How can an antibody grip a patch of protein crowded with charge? This site on an SRPBCC family protein from Erysipelothrix spreads several glutamates across helix, strand and loop, beside a histidine and a lysine. Such groups are comfortable in water, so a binder that covers them must offer polar partners in return.

Target sequence: MIKETIYIEKPIEEVWNFIELEFAKVFKTSPSKLLGKTIEAETMNFTGKVIAIRQEVTIQEKPHRLIIQSESGRDLVETEYILETDEAGTGTYLTASESGKGKKSTLRSLNYSLMSLPILRSSAKKKVRARIEGIKMLVEGEAE

Starting antibody Fv: VH: QVQLQESGPGLVKPSQTLSLTCSFSGFSLSEYRYRLGWIRQPSGKGLEWLAYISSKGKEFYNPSLKSRLTISKDTSKNQVSLKITSVTAADTAVYFCARDRNGVLEYWGQGTLVTVSS VL: DIQMTQSTSSLSASVGDRVTITCRASQRISNRLAWYQQKPGKAVKLLIYYASTLQSGVPSRFSGSGSGTDYTLTISSLQQEDFATYFCQQNHGGSFTFGQGTKLEIK

Here is the predicted structure of the unmutated complex.
Amino acid sequence: MIKETIYIEKPIEEVWNFIELEFAKVFKTSPSKLLGKTIEAETMNFTGKVIAIRQEVTIQEKPHRLIIQSESGRDLVETEYILETDEAGTGTYLTASESGKGKKSTLRSLNYSLMSLPILRSSAKKKVRARIEGIKMLVEGEAE
Amino acid sequence: QVQLQESGPGLVKPSQTLSLTCSFSGFSLSEYRYRLGWIRQPSGKGLEWLAYISSKGKEFYNPSLKSRLTISKDTSKNQVSLKITSVTAADTAVYFCARDRNGVLEYWGQGTLVTVSS
Amino acid sequence: DIQMTQSTSSLSASVGDRVTITCRASQRISNRLAWYQQKPGKAVKLLIYYASTLQSGVPSRFSGSGSGTDYTLTISSLQQEDFATYFCQQNHGGSFTFGQGTKLEIK
């Protein structure tokens, strides 16, 4: 499991609305129809090859939790966004995590064990970190 | 699978210190930004929040009771404790612990009755 | 402190009725409001958080609405197991305060 947390200087409502709207755009739907929606997409595997994936929004618990499930062949990856308000209620802790599960075999578990290697885990951790840093930048008001 | 269990003395004499313990299982305080809180309910009355403690040990107290309250945690035992000093009959209540996330009390224990009586 | 007022202390209703319980905050709370169900001898149960989000495992006949200072809990078709006391709770600003509760009695 890869997990990264960042602090965003905006109320949880604004951070949630931004994330939800961005995923609604990705899934070509509205925020109210996002739960259960599926799309076909492409991503790059660890070897640098472009592969097809199916994505589904499986959890949408406003304003705290959004889970996207990505499926490619026998691999299943869950991406979870958790939003937690700070003590004053004026800022947000955003945690993005990714965990992989093989649908059936030990070979799928081995593939995700390679993701746990320090070098590979570091690269995946940097990608997750960059994603939430990008969300912070856009939500805090300097969208390009 | 989330479980919270309060334990306390049942009966406490006035002027003594009331000590309560919440034992929890099925989660770790270090996951997310969970907090554990204490709420009480005098017989036939409403709910009163007392305190919560964060996974990082930050303590928050009801201002009207702060001078009498101490909350602490023992992460190795999965326990959170509350002490209330100088108790009176007004402290007679059912005491609940609850897991807080984002100011929402997602899971509650069944509560433990504490009676303050001479 | 933000005061939470449940103007109705008790309600009587029949199985199948639509029931609405109200809660008012002394100031705006940005939808940071939860509803709880309390039955004698049982742990308190979270029903609704963030004014309108249904907690996992709670029947869909429960719903929450409102904004600003005024919030409601609705039970769309009352069941025998729904008689209980219902509390609202605000979590705006770091201190928790509760409404005094509304006892729902089945006729």

HC and LC mark the binder's heavy and light chains, each numbered sequentially. All structures and outcomes here are computed predictions about the interface, not measurements.

## Round 1: HC Arg33

HC Arg33 lies against target Glu84 and Tyr93, and its backbone hydrogen-bonds to Glu84. What does HC Arg33 to Val do?

Prediction: The edit is predicted to diminish binding, so the starting antibody remains the working design. The variant has no reliable placement on the target. Valine probably lacks the reach and charge that suit this acidic spot.

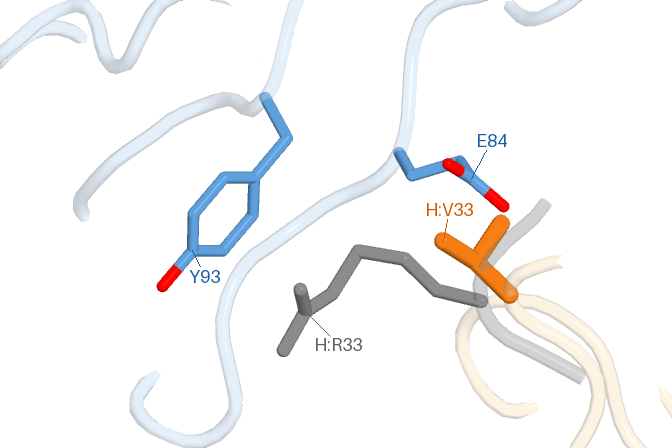
HC Arg33 to Val, overlaid on the earlier pose, with the old side chain gray, the new one orange, and target Glu84 and Tyr93 blue. Throughout, dashed lines are the polar contacts of just the one model drawn; the description keeps to bonds found in a majority of the models.

## Round 2: HC Arg35, LC Tyr50 and Thr53

HC Arg35 grazes target Glu87, LC Tyr50 rests on target Glu13, Lys62 and Pro63, and LC Thr53 meets target Glu61 and the Lys62 backbone. What follows from HC Arg35 to Asn, LC Tyr50 to Ile and LC Thr53 to Asp?

Prediction: Predicted affinity is lower, and the edits are dropped. The new contacts are uncertain, but losing a broad ring or placing aspartate near a glutamate could each hurt.

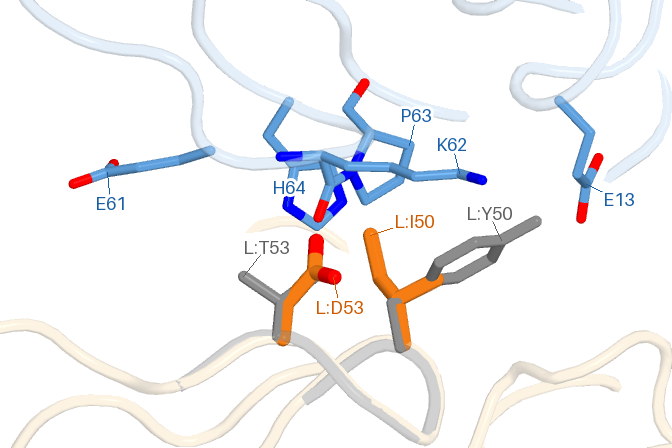
LC Tyr50 to Ile and Thr53 to Asp, overlaid near target Glu13, Glu61, Lys62 and Pro63.

## Round 3: HC Arg35 and Asn102, LC Tyr49

HC Asn102 hydrogen-bonds to target His64 and the Thr85 backbone. LC Tyr49 also touches that histidine, while HC Arg35 skims target Glu87. How do HC Arg35 to Ser, HC Asn102 to Ile and LC Tyr49 to Pro fare?

Prediction: Predicted binding is sharply reduced, with no convincing complex, and none is kept. Isoleucine cannot reproduce an amide's hydrogen bonds, and proline may distort the framework.

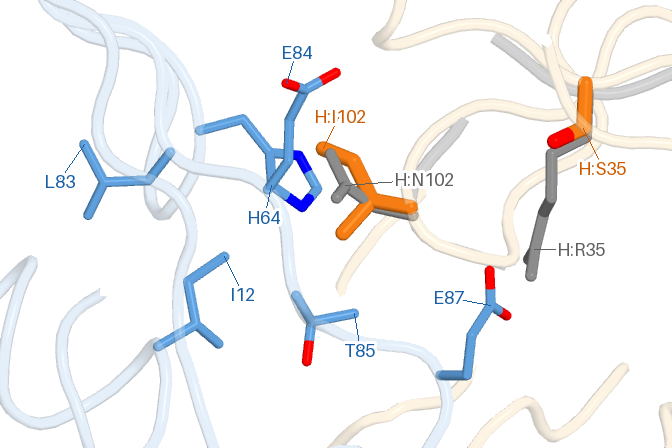
HC Asn102 to Ile and Arg35 to Ser, overlaid near target His64, Thr85 and Glu87.

## Round 4: HC Tyr32

HC Tyr32 leans on target Ile82. What happens when HC Tyr32 to Gly removes the side chain?

Prediction: The edit is predicted to be roughly neutral and is not adopted. Glycine makes no lasting contact, suggesting that the ring contributes little.

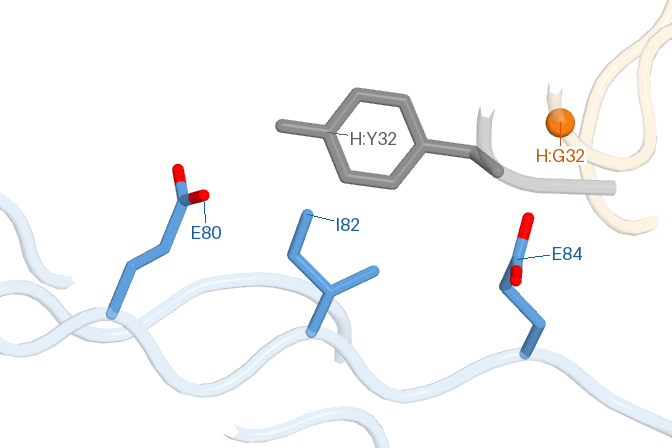
HC Tyr32 to Gly beside target Glu80, Ile82 and Glu84.

## Round 5: HC Phe60 and Asn102

HC Phe60 covers target Glu87, and HC Asn102 links target His64 and Thr85. What comes of HC Phe60 to Val with HC Asn102 to Thr?

Prediction: The pair is predicted to be strongly deleterious and is discarded. No dependable binding geometry emerges. Both replacements branch close to the backbone and may fall short of the original partners.

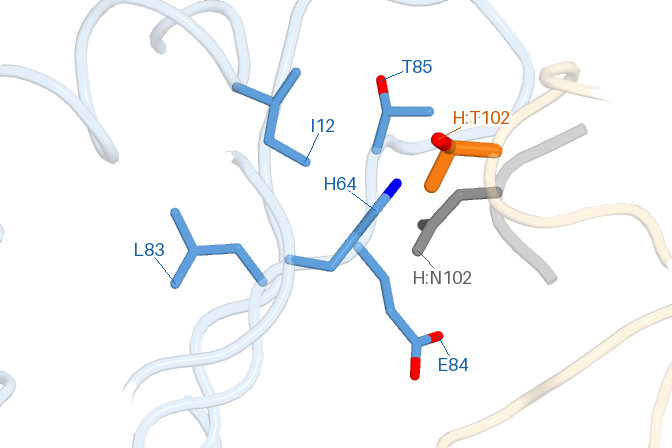
HC Asn102 to Thr near target His64, Glu84 and Thr85.

## Round 6: HC Tyr52, LC Ser30

HC Tyr52 has no consistent target contact, and LC Ser30 only brushes target Glu13. What is the effect of HC Tyr52 to Thr plus LC Ser30 to Gly?

Prediction: Predicted affinity is much lower, so both are left behind. The variant's placement is unresolved, and the old contacts do not explain the loss. These residues may support loop shape.

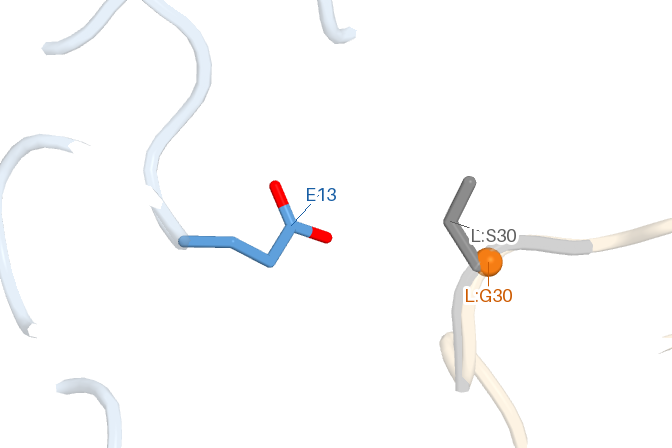
LC Ser30 to Gly, overlaid beside target Glu13.

## Round 7: HC Tyr32, Arg101 and Asn102

HC Arg101 forms a salt bridge with target Glu84, HC Tyr32 touches target Ile82, and HC Asn102 bonds to target His64 and Thr85. What about HC Tyr32 to Arg, HC Arg101 to Lys and HC Asn102 to Thr?

Prediction: Together they are predicted to diminish binding greatly, and the working design stands. No clear pose is found. Lysine preserves the charge, so suspicion falls on the lost amide, though no edit is isolated.

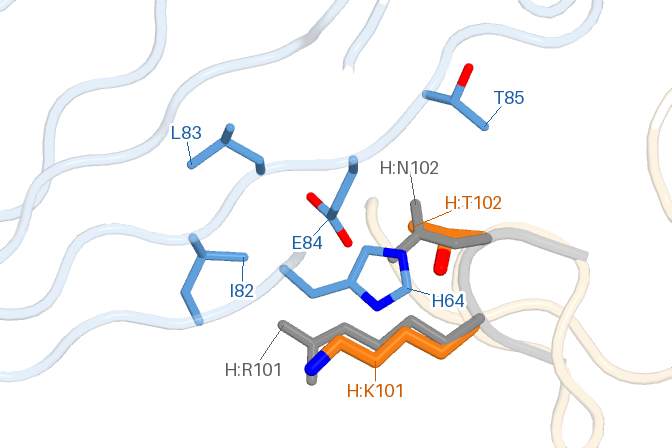
HC Asn102 to Thr and Arg101 to Lys, overlaid near target His64, Glu84 and Thr85.

## Round 8: HC Arg35, LC Tyr49 and Tyr50

LC Tyr49 and Tyr50 together cover target Glu13 and Lys62 through His64, while HC Arg35 just reaches target Glu87. How does the design respond to HC Arg35 to Asn, LC Tyr49 to Ala and LC Tyr50 to Met?

Prediction: Predicted binding is greatly reduced, and the set is rejected. The new contacts cannot be trusted, but removing adjacent rings plausibly strips away a broad packing surface.

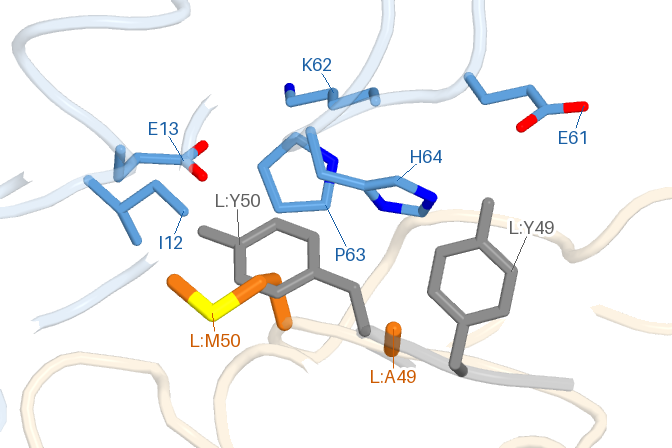
LC Tyr50 to Met and Tyr49 to Ala near target Glu13, Lys62, Pro63 and His64.

## Round 9: HC Val104

HC Val104, in the third heavy-chain binding loop, has no regular partner on the target. What does HC Val104 to Asn bring?

Prediction: It is predicted to boost binding and joins the working design. The asparagine lightly touches target His64, hardly enough to explain the gain. An amide may suit these polar surroundings better than valine.

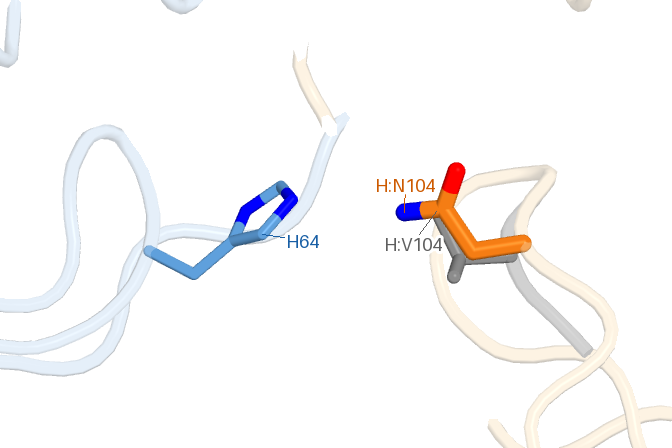
HC Val104 to Asn beside target His64.

## Round 10: HC Tyr32 and Gly103, LC Thr53

HC Tyr32 now grazes target Ile82 and Glu84, HC Gly103 has no stable contact, and LC Thr53 meets target Glu61 and the Lys62 backbone. What results from HC Tyr32 to Gly, HC Gly103 to Met and LC Thr53 to Asn?

Prediction: Predicted affinity is higher, and all three carry forward. HC Met103 settles against target Gly89, and LC Asn53 keeps the backbone hydrogen bond. HC Arg33 gains a salt bridge to target Glu84, while HC Arg35 and Ser54 engage target Glu87. In exchange, HC Asn102 loses its bond to target His64, and LC Arg32 its packing against target Gly89. Methionine may fill a gap and shift the fit, but the credit cannot be divided.

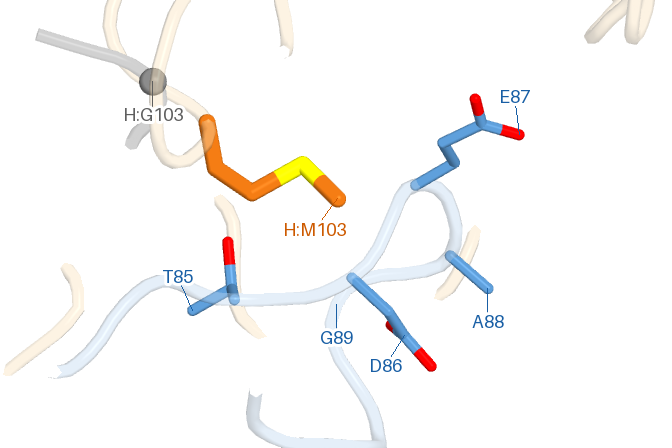
HC Gly103 to Met near target Glu87, Ala88 and Gly89.

## Round 11: HC Glu31 and Arg101, LC Gln55

HC Arg101 still pairs with target Glu84, whereas HC Glu31 and LC Gln55 lack persistent contacts. Where do HC Glu31 to Asp, HC Arg101 to Leu and LC Gln55 to His lead?

Prediction: The combination is predicted to be highly deleterious and is set aside. It yields no credible pose. Leucine offers the glutamate no polar partner, which is one likely cause.

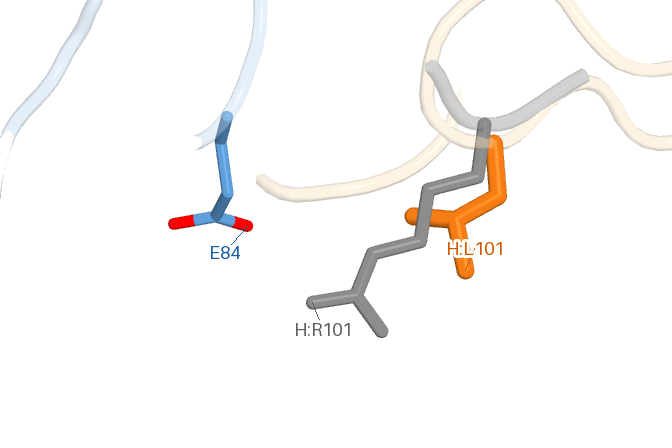
HC Arg101 to Leu, overlaid beside target Glu84.

## Round 12: LC Ser95

LC Ser95, in the third light-chain binding loop, makes no sustained target contact. Does LC Ser95 to Thr matter?

Prediction: Predicted binding is essentially unchanged, and serine stays. Threonine finds no partner either, so its extra methyl probably lies outside the interface.

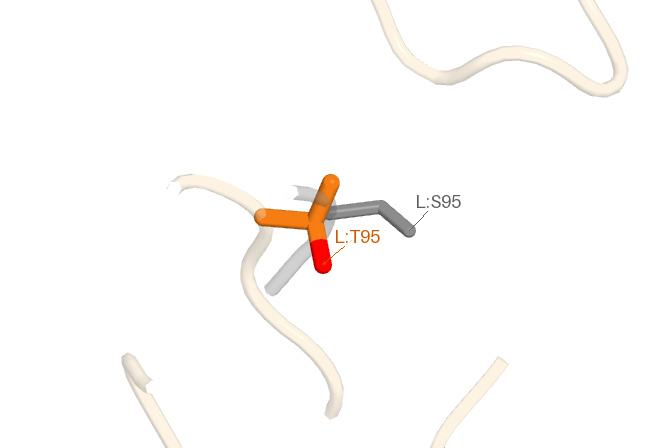
LC Ser95 to Thr, with no target residue close enough to show.

## Round 13: HC Arg101, LC Asn91

HC Arg101 holds its salt bridge to target Glu84, and LC Asn91 has no settled contact. How do HC Arg101 to Tyr and LC Asn91 to Ser perform?

Prediction: The pair is predicted to be beneficial, and both enter the working design. HC Tyr101 lies against target Glu84 and hydrogen-bonds to it, and HC Asn102 regains its bond to target His64. Tyrosine combines a flat surface with a hydrogen-bond donor, which may suit this spot better than lysine or leucine does. LC Ser91 makes no steady contact but could help indirectly.

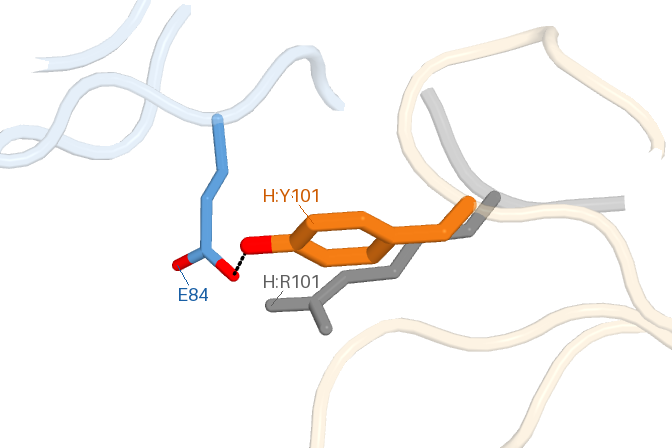
HC Arg101 to Tyr beside target Glu84.

## Round 14: HC Ser54, LC Tyr50

HC Ser54 touches target Glu87. LC Tyr50 now hydrogen-bonds to target Glu13 and rests on target Lys62 and Pro63. What changes with HC Ser54 to Met and LC Tyr50 to His?

Prediction: Predicted binding is reduced, and neither is retained. Methionine still touches target Glu87 and histidine keeps the hydrogen bond, but the smaller ring misses target Lys62. HC Phe60 also leaves target Ala88. The lost packing may explain the decline.

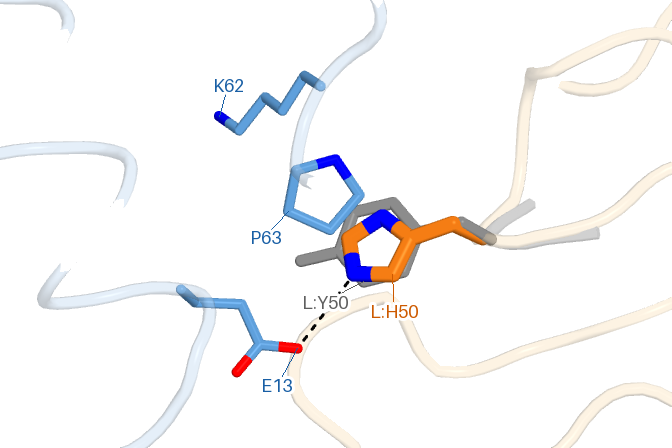
LC Tyr50 to His near target Glu13, Lys62 and Pro63.

## Round 15: LC Ser95

LC Ser95 still lacks a target partner. What does LC Ser95 to Thr do now that LC Ser91 shares its loop?

Prediction: Predicted affinity is about the same, and serine remains. Threonine again forms no lasting contact, probably because it sits too far away.

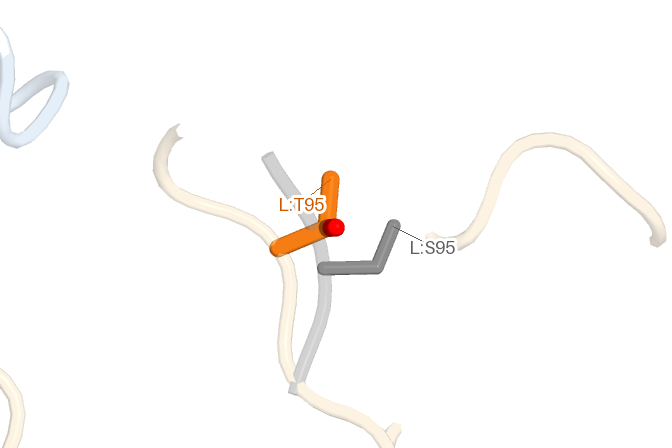
LC Ser95 to Thr, with no target residue within drawing range.

## What the predictions favor

The best design comes from round 13, and its predicted binding is greatly improved over the start, although the modelled interface is only moderately certain. It carries HC Gly32, Tyr101, Met103 and Asn104, with LC Asn53 and Ser91.

Final sequence: VH: QVQLQESGPGLVKPSQTLSLTCSFSGFSLSEGRYRLGWIRQPSGKGLEWLAYISSKGKEFYNPSLKSRLTISKDTSKNQVSLKITSVTAADTAVYFCARDYNMNLEYWGQGTLVTVSS VL: DIQMTQSTSSLSASVGDRVTITCRASQRISNRLAWYQQKPGKAVKLLIYYASNLQSGVPSRFSGSGSGTDYTLTISSLQQEDFATYFCQQSHGGSFTFGQGTKLEIK

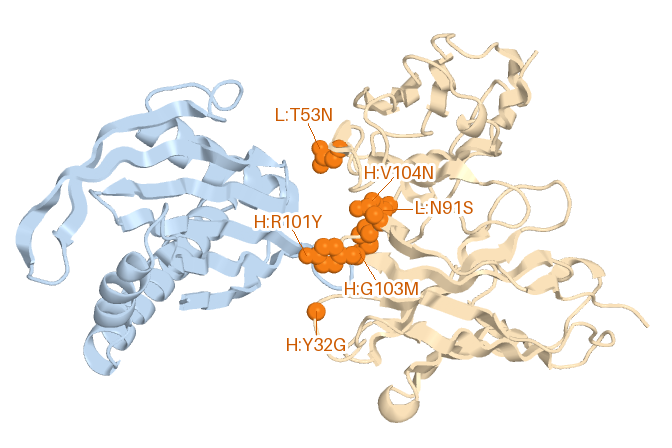
The final complex, with the target pale blue, the binder pale orange and the changed side chains as orange spheres.

The predictions favor side chains that combine polar bonding with packing. Target Glu84 takes a long positive partner at HC Arg33 and an aromatic hydrogen-bond donor at HC Tyr101. Target His64 and the Thr85 backbone suit the amide of HC Asn102. The broad rings of LC Tyr49 and Tyr50 cover target Lys62 through His64, with LC Asn53 bonding to the backbone there, and LC Arg32 pairs with target Glu13. Around target Glu87 and Ala88, HC Arg35 supplies a hydrogen bond, while HC Phe60 and Met103 supply nonpolar surface.

The predictions argue against valine at HC position 33. Less directly, because those edits come in groups, they discourage replacing HC Asn102, shrinking the LC tyrosines or HC Phe60, and facing the glutamates with leucine or aspartate. Even residues with little contact, such as HC Tyr52 and LC Ser30, may be needed to hold the loops in shape.